Student: How can a small helical protein grip a surface made mostly of β-strands, where oily, polar and charged side chains lie close together?

Tutor: It has to cover the oily groups without stranding polar ones away from water. Every structure and binding effect we discuss is inferred by computation, not observed.

Student: The target is an allene oxide cyclase barrel-like domain-containing protein from Streptomycetaceae: MSGDANTEISFNGLKEISHIEMHLPESGKEGPGTTVTFYCELLDADGRQIGKTVEGFGQVYLDPADKRVKELVTATDELADGSIFWTGVIDIESIIKGEPQIARAFGTSGRYRGKVGTRSLTIVGREDATTTVFTTEISLTD

The starting binder, our first parent sequence, is an 80-residue minibinder: MSERDESLEDRIDRLREQSRLARRAELGAAIASFDSPAAAALVPEVSERPEDVDDLARVVLEAARRGDDPLERLRERLGR

Structure prediction before any mutation:
């Protein structure tokens, strides 16, 4: 069977190498009020680069509802066959413990246009002061 | 001595880019909060129009304040 539309698209076990620049508030202290810009390489399980993450932005805040430190994160994955916009609220206190964080994902061009789903992030570790590695799952459907 | 050789022009450009990314993030999150096919259809249009981000964010906020449908107001502004 050929030519059938693909209604589900999955990327499992991607390695995301995230290069982060922090912009501290006037206090000079990391935490609420911090913003970040970032970009990533996206690698498959074999270590081949399949795409990149661009226009990454994070805003760290203290959530008044539960007093937890959160980050509103937004970025675009550019892949060979199209692009995926994603955005979500990351619970900072959870992600540093290794709990997966889930963002909403929206296909914005090419093969992914019009599809929606999730993009997860699970921390693997820091490579250095500005580089953090995650595993990432992306799931999109019509 | 710490060398920070960013010109004033470069610093202004960096701040403008950070402001644009922040507004893009706020608009994207607002649209994403509507769990609907209409929201999914608008994300590509919004994400690819960085020069309009402030205007589109204002459209969403004003619609919410009036009790209008923010996605319909966005669709109208985008010419859809």
């Amino acid at each position: 069977m050929s030519g059938d539309a693909n209604t589900e698209i999955s990327f499992n076990g991607l390695k995301e190498i995230s290069h982060i620049e922090m912009h501290l508030p006037e206090s000079g202290k990391e935490g609420p009020g911090t913003t970040v810009t970032f970009y990533c390489e996206l690698l498959d399980a074999d270590g081949r680069q399949i795409g990149k993450t661009v226009e990454g932005f994070g805003q760290v805040y203290l959530d008044p509802a539960d007093k937890r430190v959160k980050e509103l994160v937004t970025a675009t994955d550019e892949l060979a066959d199209g692009s995926i916009f994603w955005t979500g609220v990351i619970d900072i206190e959870s992600i540093i413990k290794g709990e997966p964080q889930i963002a909403r994902a929206f296909g914005t061009s090419g093969r992914y246009r019009g599809k929606v789903g999730t993009r997860s992030l699970t921390i693997v570790g820091r490579e250095d002061a500005t580089t953090t590695v995650f595993t990432t799952e992306i799931s999109l459907t019509d | 001595m710490s060398e920070r050789d960013e010109s004033l022009e470069d610093r202004i450009d960096r701040l403008r880019e950070q402001s644009r990314l922040a507004r893009r993030a706020e608009l994207g999150a607002a649209i994403a909060s509507f769990d609907s096919p209409a929201a999914a259809a608008l994300v590509p249009e919004v994400s690819e129009r960085p020069e309009d981000v402030d205007d589109l964010a204002r459209v969403v906020l004003e619609a919410a304040r009036r009790g209008d449908d923010p996605l319909e107001r966005l669709r109208e502004r985008l010419g859809r």

Does the L21I+E48K variant retain less affinity than this parent?

Tutor: Yes, it is predicted to retain less. It reshapes an oily side chain in helix 1 and reverses a charge in helix 2. Neither sequence docks convincingly, so contacts cannot explain the drop.

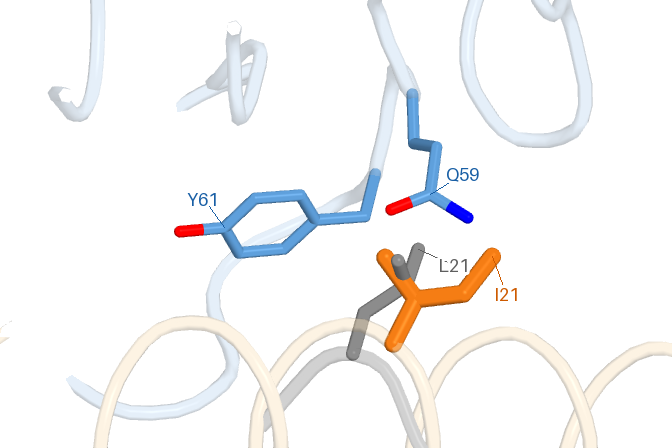
L21I near target Q59 and Y61, with the old binder overlaid on the new pose (old side chain gray, new orange, target residues blue). These views use one predicted model apiece and draw its polar contacts as dashes; a bond that most other predictions lack is treated as absent in the text.

Student: Which way does affinity move with L21A+A22S?

Tutor: Downward, in the prediction. Both substitutions make helix 1 less oily, but again there is no reliable pose to interpret.

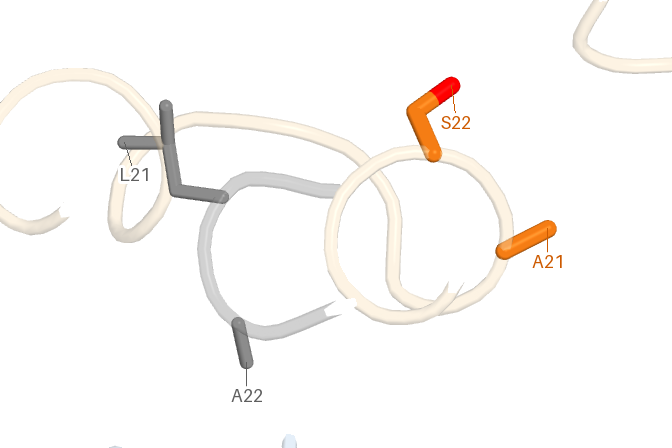
L21A+A22S, with the old binder overlaid on the new pose and no target residue nearby.

Student: Would Q18R+A25S disrupt binding?

Tutor: No, it enhances predicted binding, and a credible pose emerges. In helix 1, R18 rests against target H23, while S25 hydrogen-bonds to target T74. A small hydroxyl plausibly suits that threonine, though either substitution could be responsible. This becomes the parent sequence.

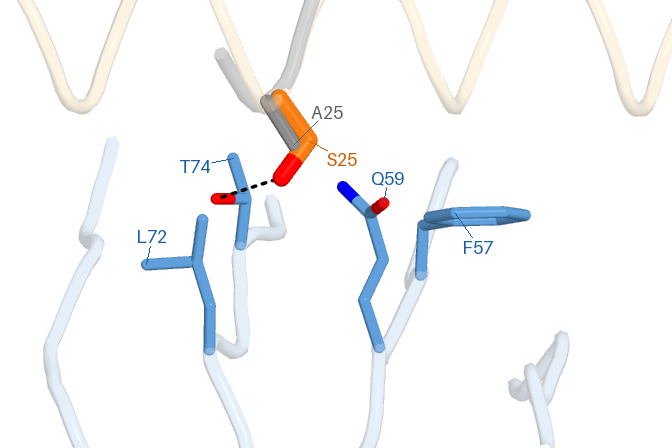
A25S beside target F57, Q59, L72 and T74.

Student: Verdict on R18Y+S25A?

Tutor: Detrimental, as modelled, and the pose becomes uncertain. Alanine cannot hydrogen-bond to target T74, and tyrosine puts a rigid ring where flexible arginine meets target H23.

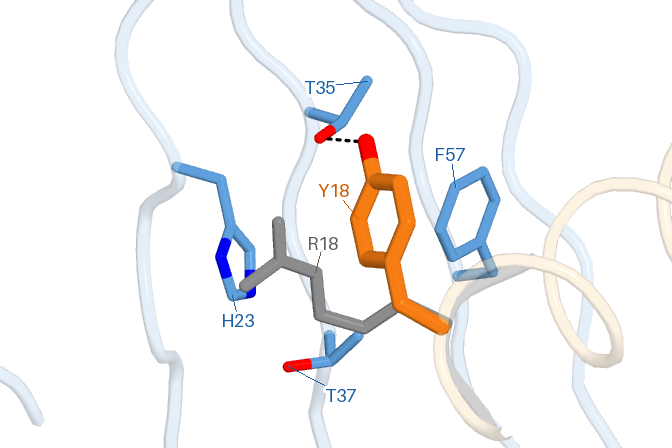
R18Y with target H23, T35, T37 and F57.

Student: Does E17R+G79A weaken binding?

Tutor: No, predicted binding looks about the same. Removing binder E17 relieves a like-charge encounter with target E55, but binder R20 loses its salt bridge to E55, and R24 its hydrogen bond to that residue's backbone. These effects may cancel. Neither R17 nor loop position 79 steadily touches the target.

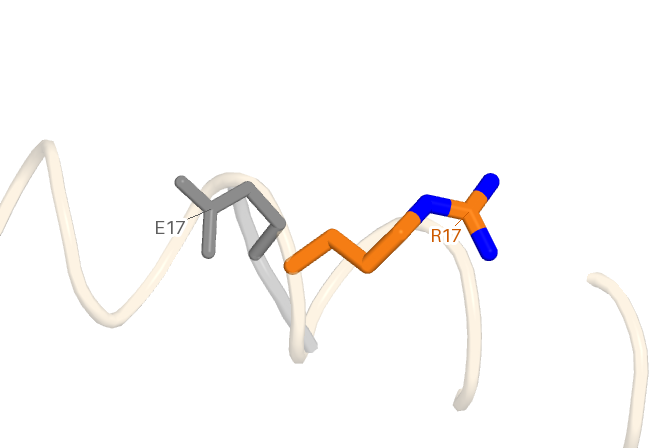
E17R, with the old binder overlaid on the new pose and no target residue nearby.

Student: Is R24Y+A32F worth pursuing?

Tutor: No, it is expected to bind worse, with no dependable pose. In the parent's helix 1, R24 forms a salt bridge with target E55, hydrogen-bonds to T76 and leans on F85; tyrosine lacks its charge. Binder A32 lies against target F106, its backbone bonded to target R104, perhaps leaving little room for a ring.

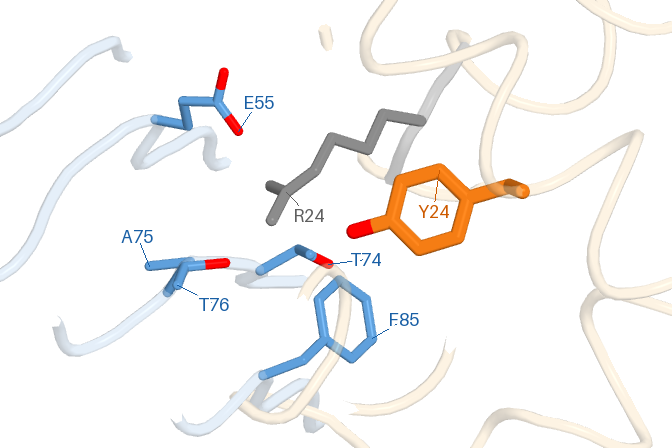
R24Y overlaid on the earlier pose, near target E55, T74, T76 and F85.

Student: Does D35L+A40S retain less affinity?

Tutor: Yes, far less by prediction, and its placement is unclear. Leucine cannot replace the salt bridge from binder loop residue D35 to target R104. Serine also adds polarity where A40, in helix 2, grazes the target's oily F106 and V116.

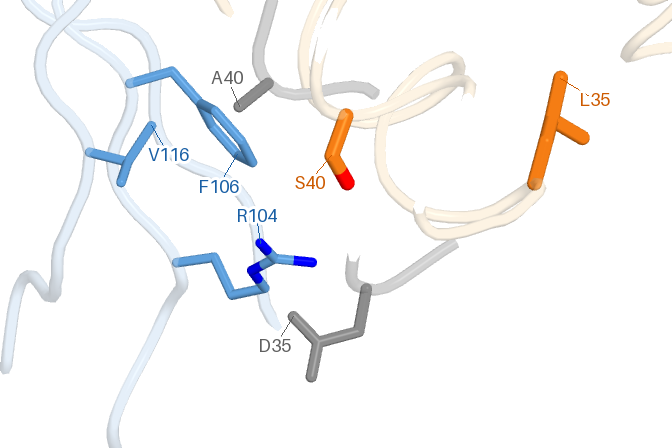
D35L+A40S overlaid on the earlier pose, near target R104, F106 and V116.

Student: Where does affinity go with R18Y+A40S?

Tutor: Sharply downward in the model, again without a trustworthy pose. It alters both the contact with target H23 and the light touch on F106 and V116. Each substitution has appeared in a weaker variant, but never alone.

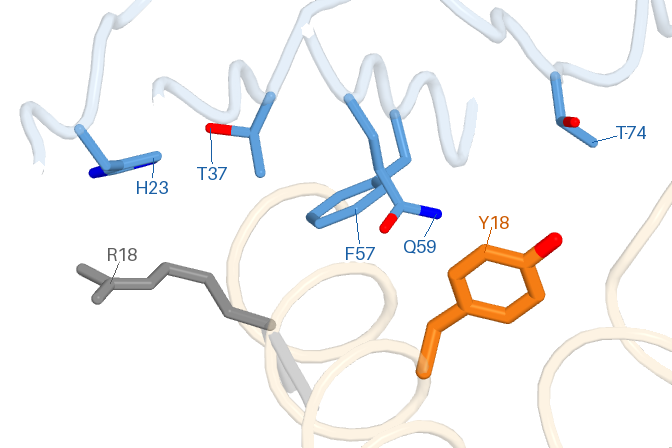
R18Y overlaid on the earlier pose, near target H23, T37 and F57.

Student: Would R18A+L21A disrupt binding?

Tutor: Yes, predicted binding is badly disrupted and the pose is no longer credible. Binder R18 covers target H23, and L21 covers target E55 and F57. Two methyl groups probably cannot fill that space.

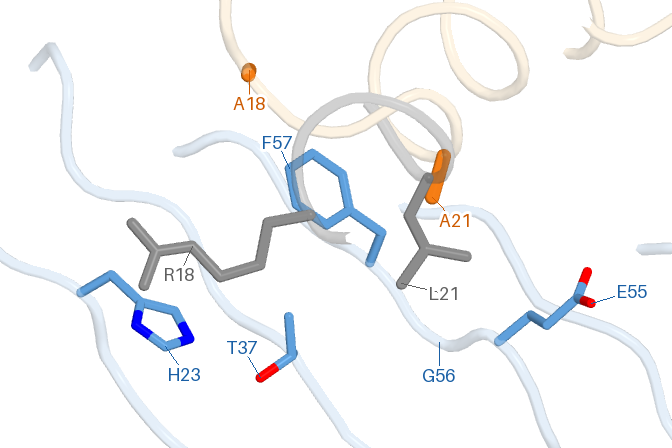
R18A+L21A facing target H23, T37, E55 and F57.

Student: Verdict on G28L+A29T?

Tutor: Strongly beneficial, the prediction says. In helix 1, G28 only brushes target F85 and T87, whereas L28 sits against the F85 ring. T29 keeps alanine's contact with target L72 and adds a hydrogen bond to T87. Leucine plausibly fills a gap and steadies the helix, though its share is not isolated. Binder E45 also gains a salt bridge to target R113, while binder R24 leaves F85. This is the new parent sequence.

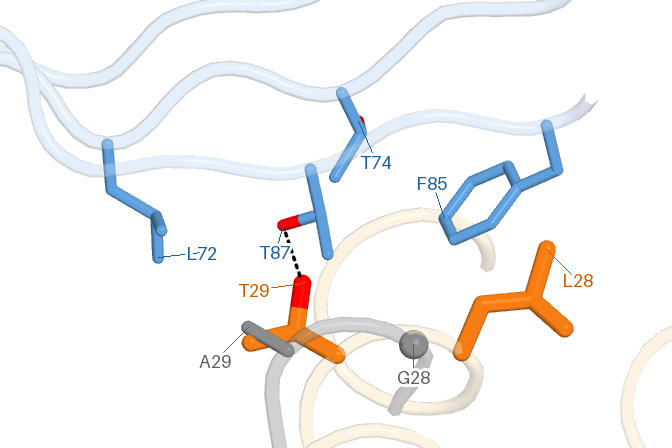
G28L+A29T among target L72, T74, F85 and T87.

Student: Does E17R+A57L weaken binding?

Tutor: No, computed binding is essentially unaffected. Binder positions 17 and 57, the latter in helix 3, make no lasting target contact before or after. The bond from binder T29 to target T87 disappears, so it may matter little.

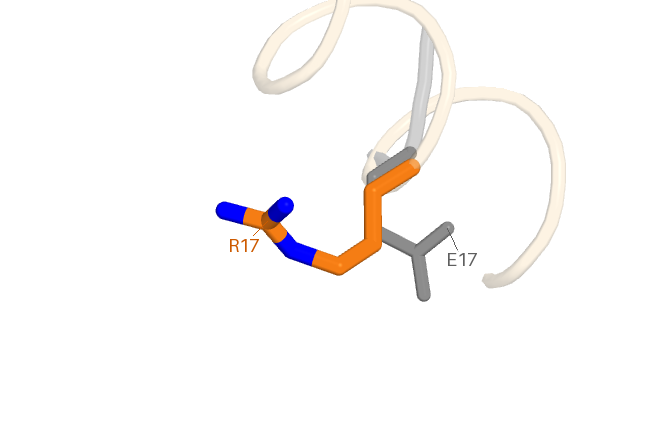
E17R, with no target residue nearby.

Student: Is R24I+E48M worth pursuing?

Tutor: No, it is predicted to bind far worse and has no convincing pose. Oily side chains eliminate two salt bridges, binder R24 to target E55 and binder E48 to target R113, probably leaving those target charges poorly compensated.

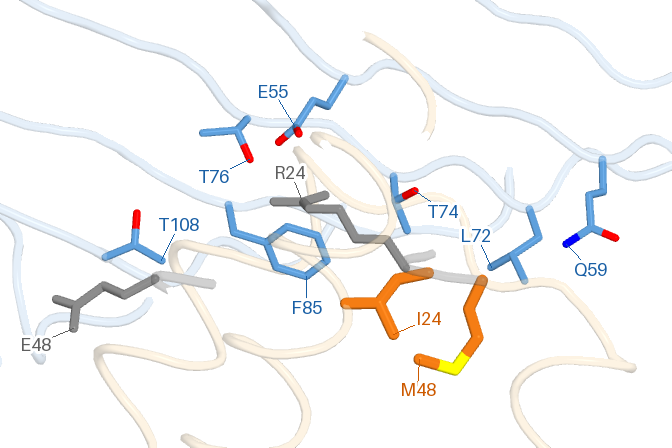
R24I+E48M overlaid on the earlier pose, near target E55, T76, F85 and T108.

Student: Does S25E+P44T retain less affinity?

Tutor: Yes, much less is predicted, despite added contacts. Binder E25 keeps serine's contacts with target F57 and T74, reaches L72, and hydrogen-bonds to Q59 and the T74 backbone. In helix 2, T44 stays against target T108 and R113 and bonds to the G107 backbone. Contacts don't explain the loss; partly burying a carboxylate may cost more than its bonds repay.

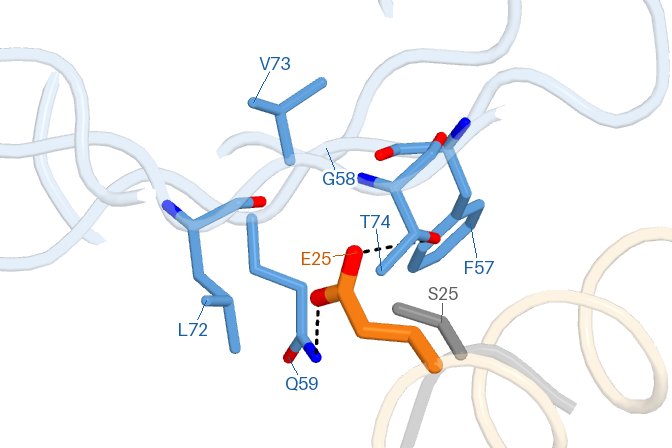
S25E among target F57, Q59, L72 and T74.

Student: Which direction does affinity take with L8P+A57L?

Tutor: Upward, as computed, so this becomes the parent sequence. Neither binder position has a steady target contact, and the bond from binder T29 to target T87 is lost, so the gain is unexplained. A57L brought no gain alongside E17R, which hints at P8, early in helix 1, without proving it.

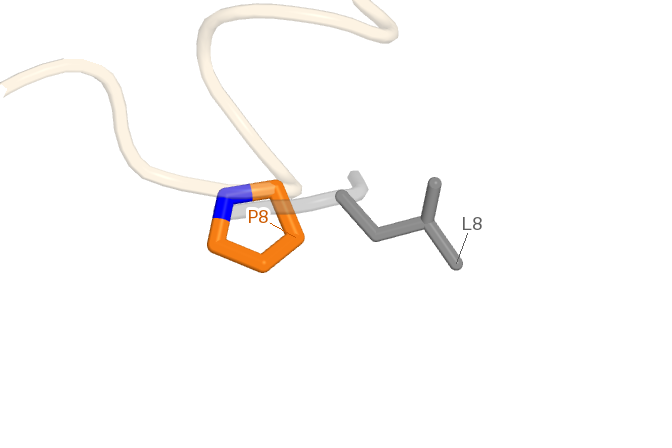
L8P, with no target residue nearby.

Student: Would R18I+P44A disrupt binding?

Tutor: No, modelled binding looks about the same. Binder I18 still lies against target H23, without the hydrogen bond arginine makes in this parent, and A44 still meets target T108 and R113. Covering these spots seems to be enough.

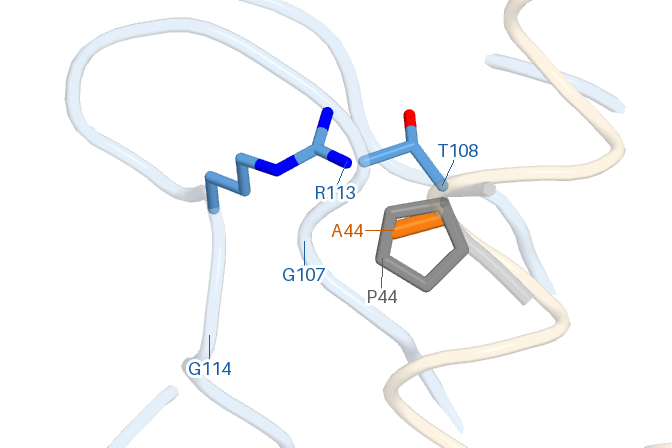
P44A beside target G107, T108, R113 and G114.

Student: Verdict on A32S+A40V?

Tutor: Neutral, by prediction. Binder S32 preserves the backbone bond to target R104 and the contact with F106. V40 presses on target V116, which alanine only skims, but binder D35 loses its salt bridge to R104, possibly offsetting that.

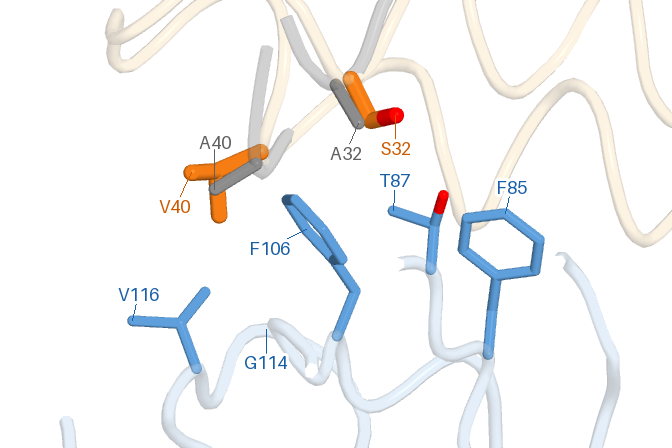
A32S+A40V near target F85, T87, F106 and V116.

Student: Does V43L+E48R weaken binding?

Tutor: Yes, it is predicted to. In helix 2, L43 touches target F85 and F106 just as valine does. The likelier cause is binder R48, which turns a salt bridge with target R113 into repulsion. Binder E3 also comes close to the like-charged target E21.

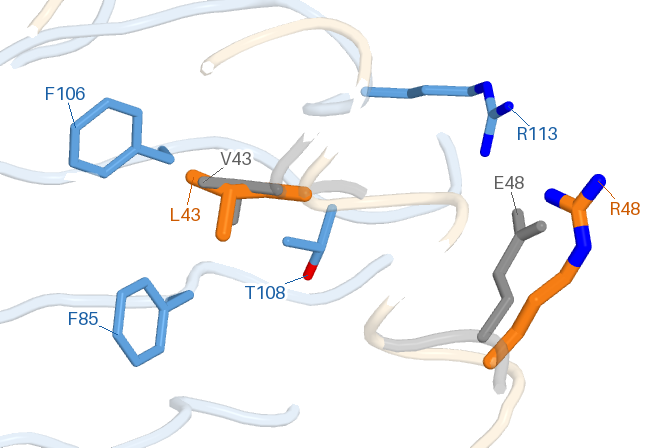
V43L+E48R with target F85, F106, T108 and R113.

Student: Is R18D+A22G worth pursuing?

Tutor: No, it is expected to bind worse. Binder D18 still touches and hydrogen-bonds to target H23, but G22 nearly loses alanine's contact with target F57. Both new residues also favor helices less, which may contribute.

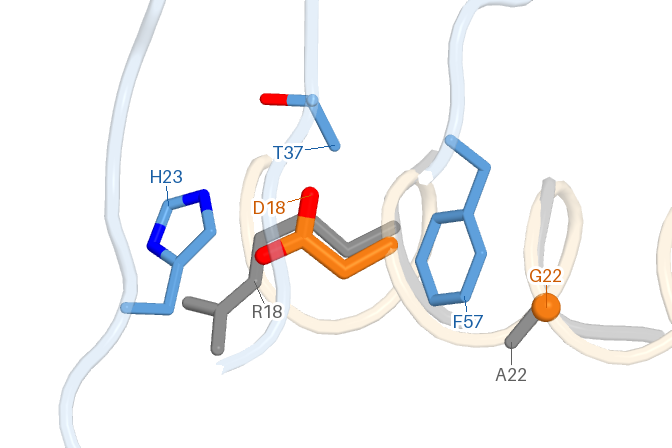
R18D+A22G facing target H23, T37 and F57.

Student: Which design comes out best overall?

Tutor: The one carrying L8P+Q18R+A25S+G28L+A29T+A57L, predicted to bind far better than the start, with a well-defined interface: MSERDESPEDRIDRLRERSRLARRSELLTAIASFDSPAAAALVPEVSERPEDVDDLLRVVLEAARRGDDPLERLRERLGR

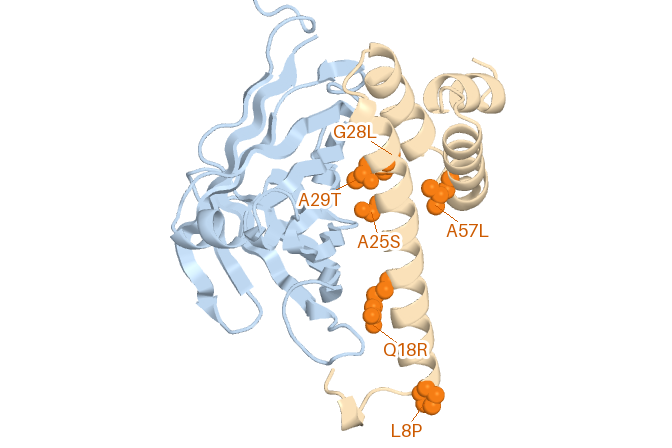
The final complex, with the target pale blue, the binder pale orange and side chains changed from the start as orange spheres.

Student: So what does this target want from a binder?

Tutor: The predictions favor close packing on its aromatic residues, bordered by matched charges. Binder L21 and A22 cover target F57, L28 and V43 cover F85, and A32 and V43 meet F106. Small, polar S25 suits target T74, and T29 rests on target L72. Binder position 18 covers target H23 with arginine or isoleucine, while 32 and 44 accept more than one small side chain.

Around these, the predictions favor binder R14 opposite target E21, R20 and R24 opposite E55, D35 opposite R104, and E45 and E48 opposite R113. Since substitutions come in pairs, the cautions are inferences: avoid stripping or reversing those charges, especially at 24 and 48, shrinking 21 or 22, placing rings at 18 or 32, and burying glutamate at 25.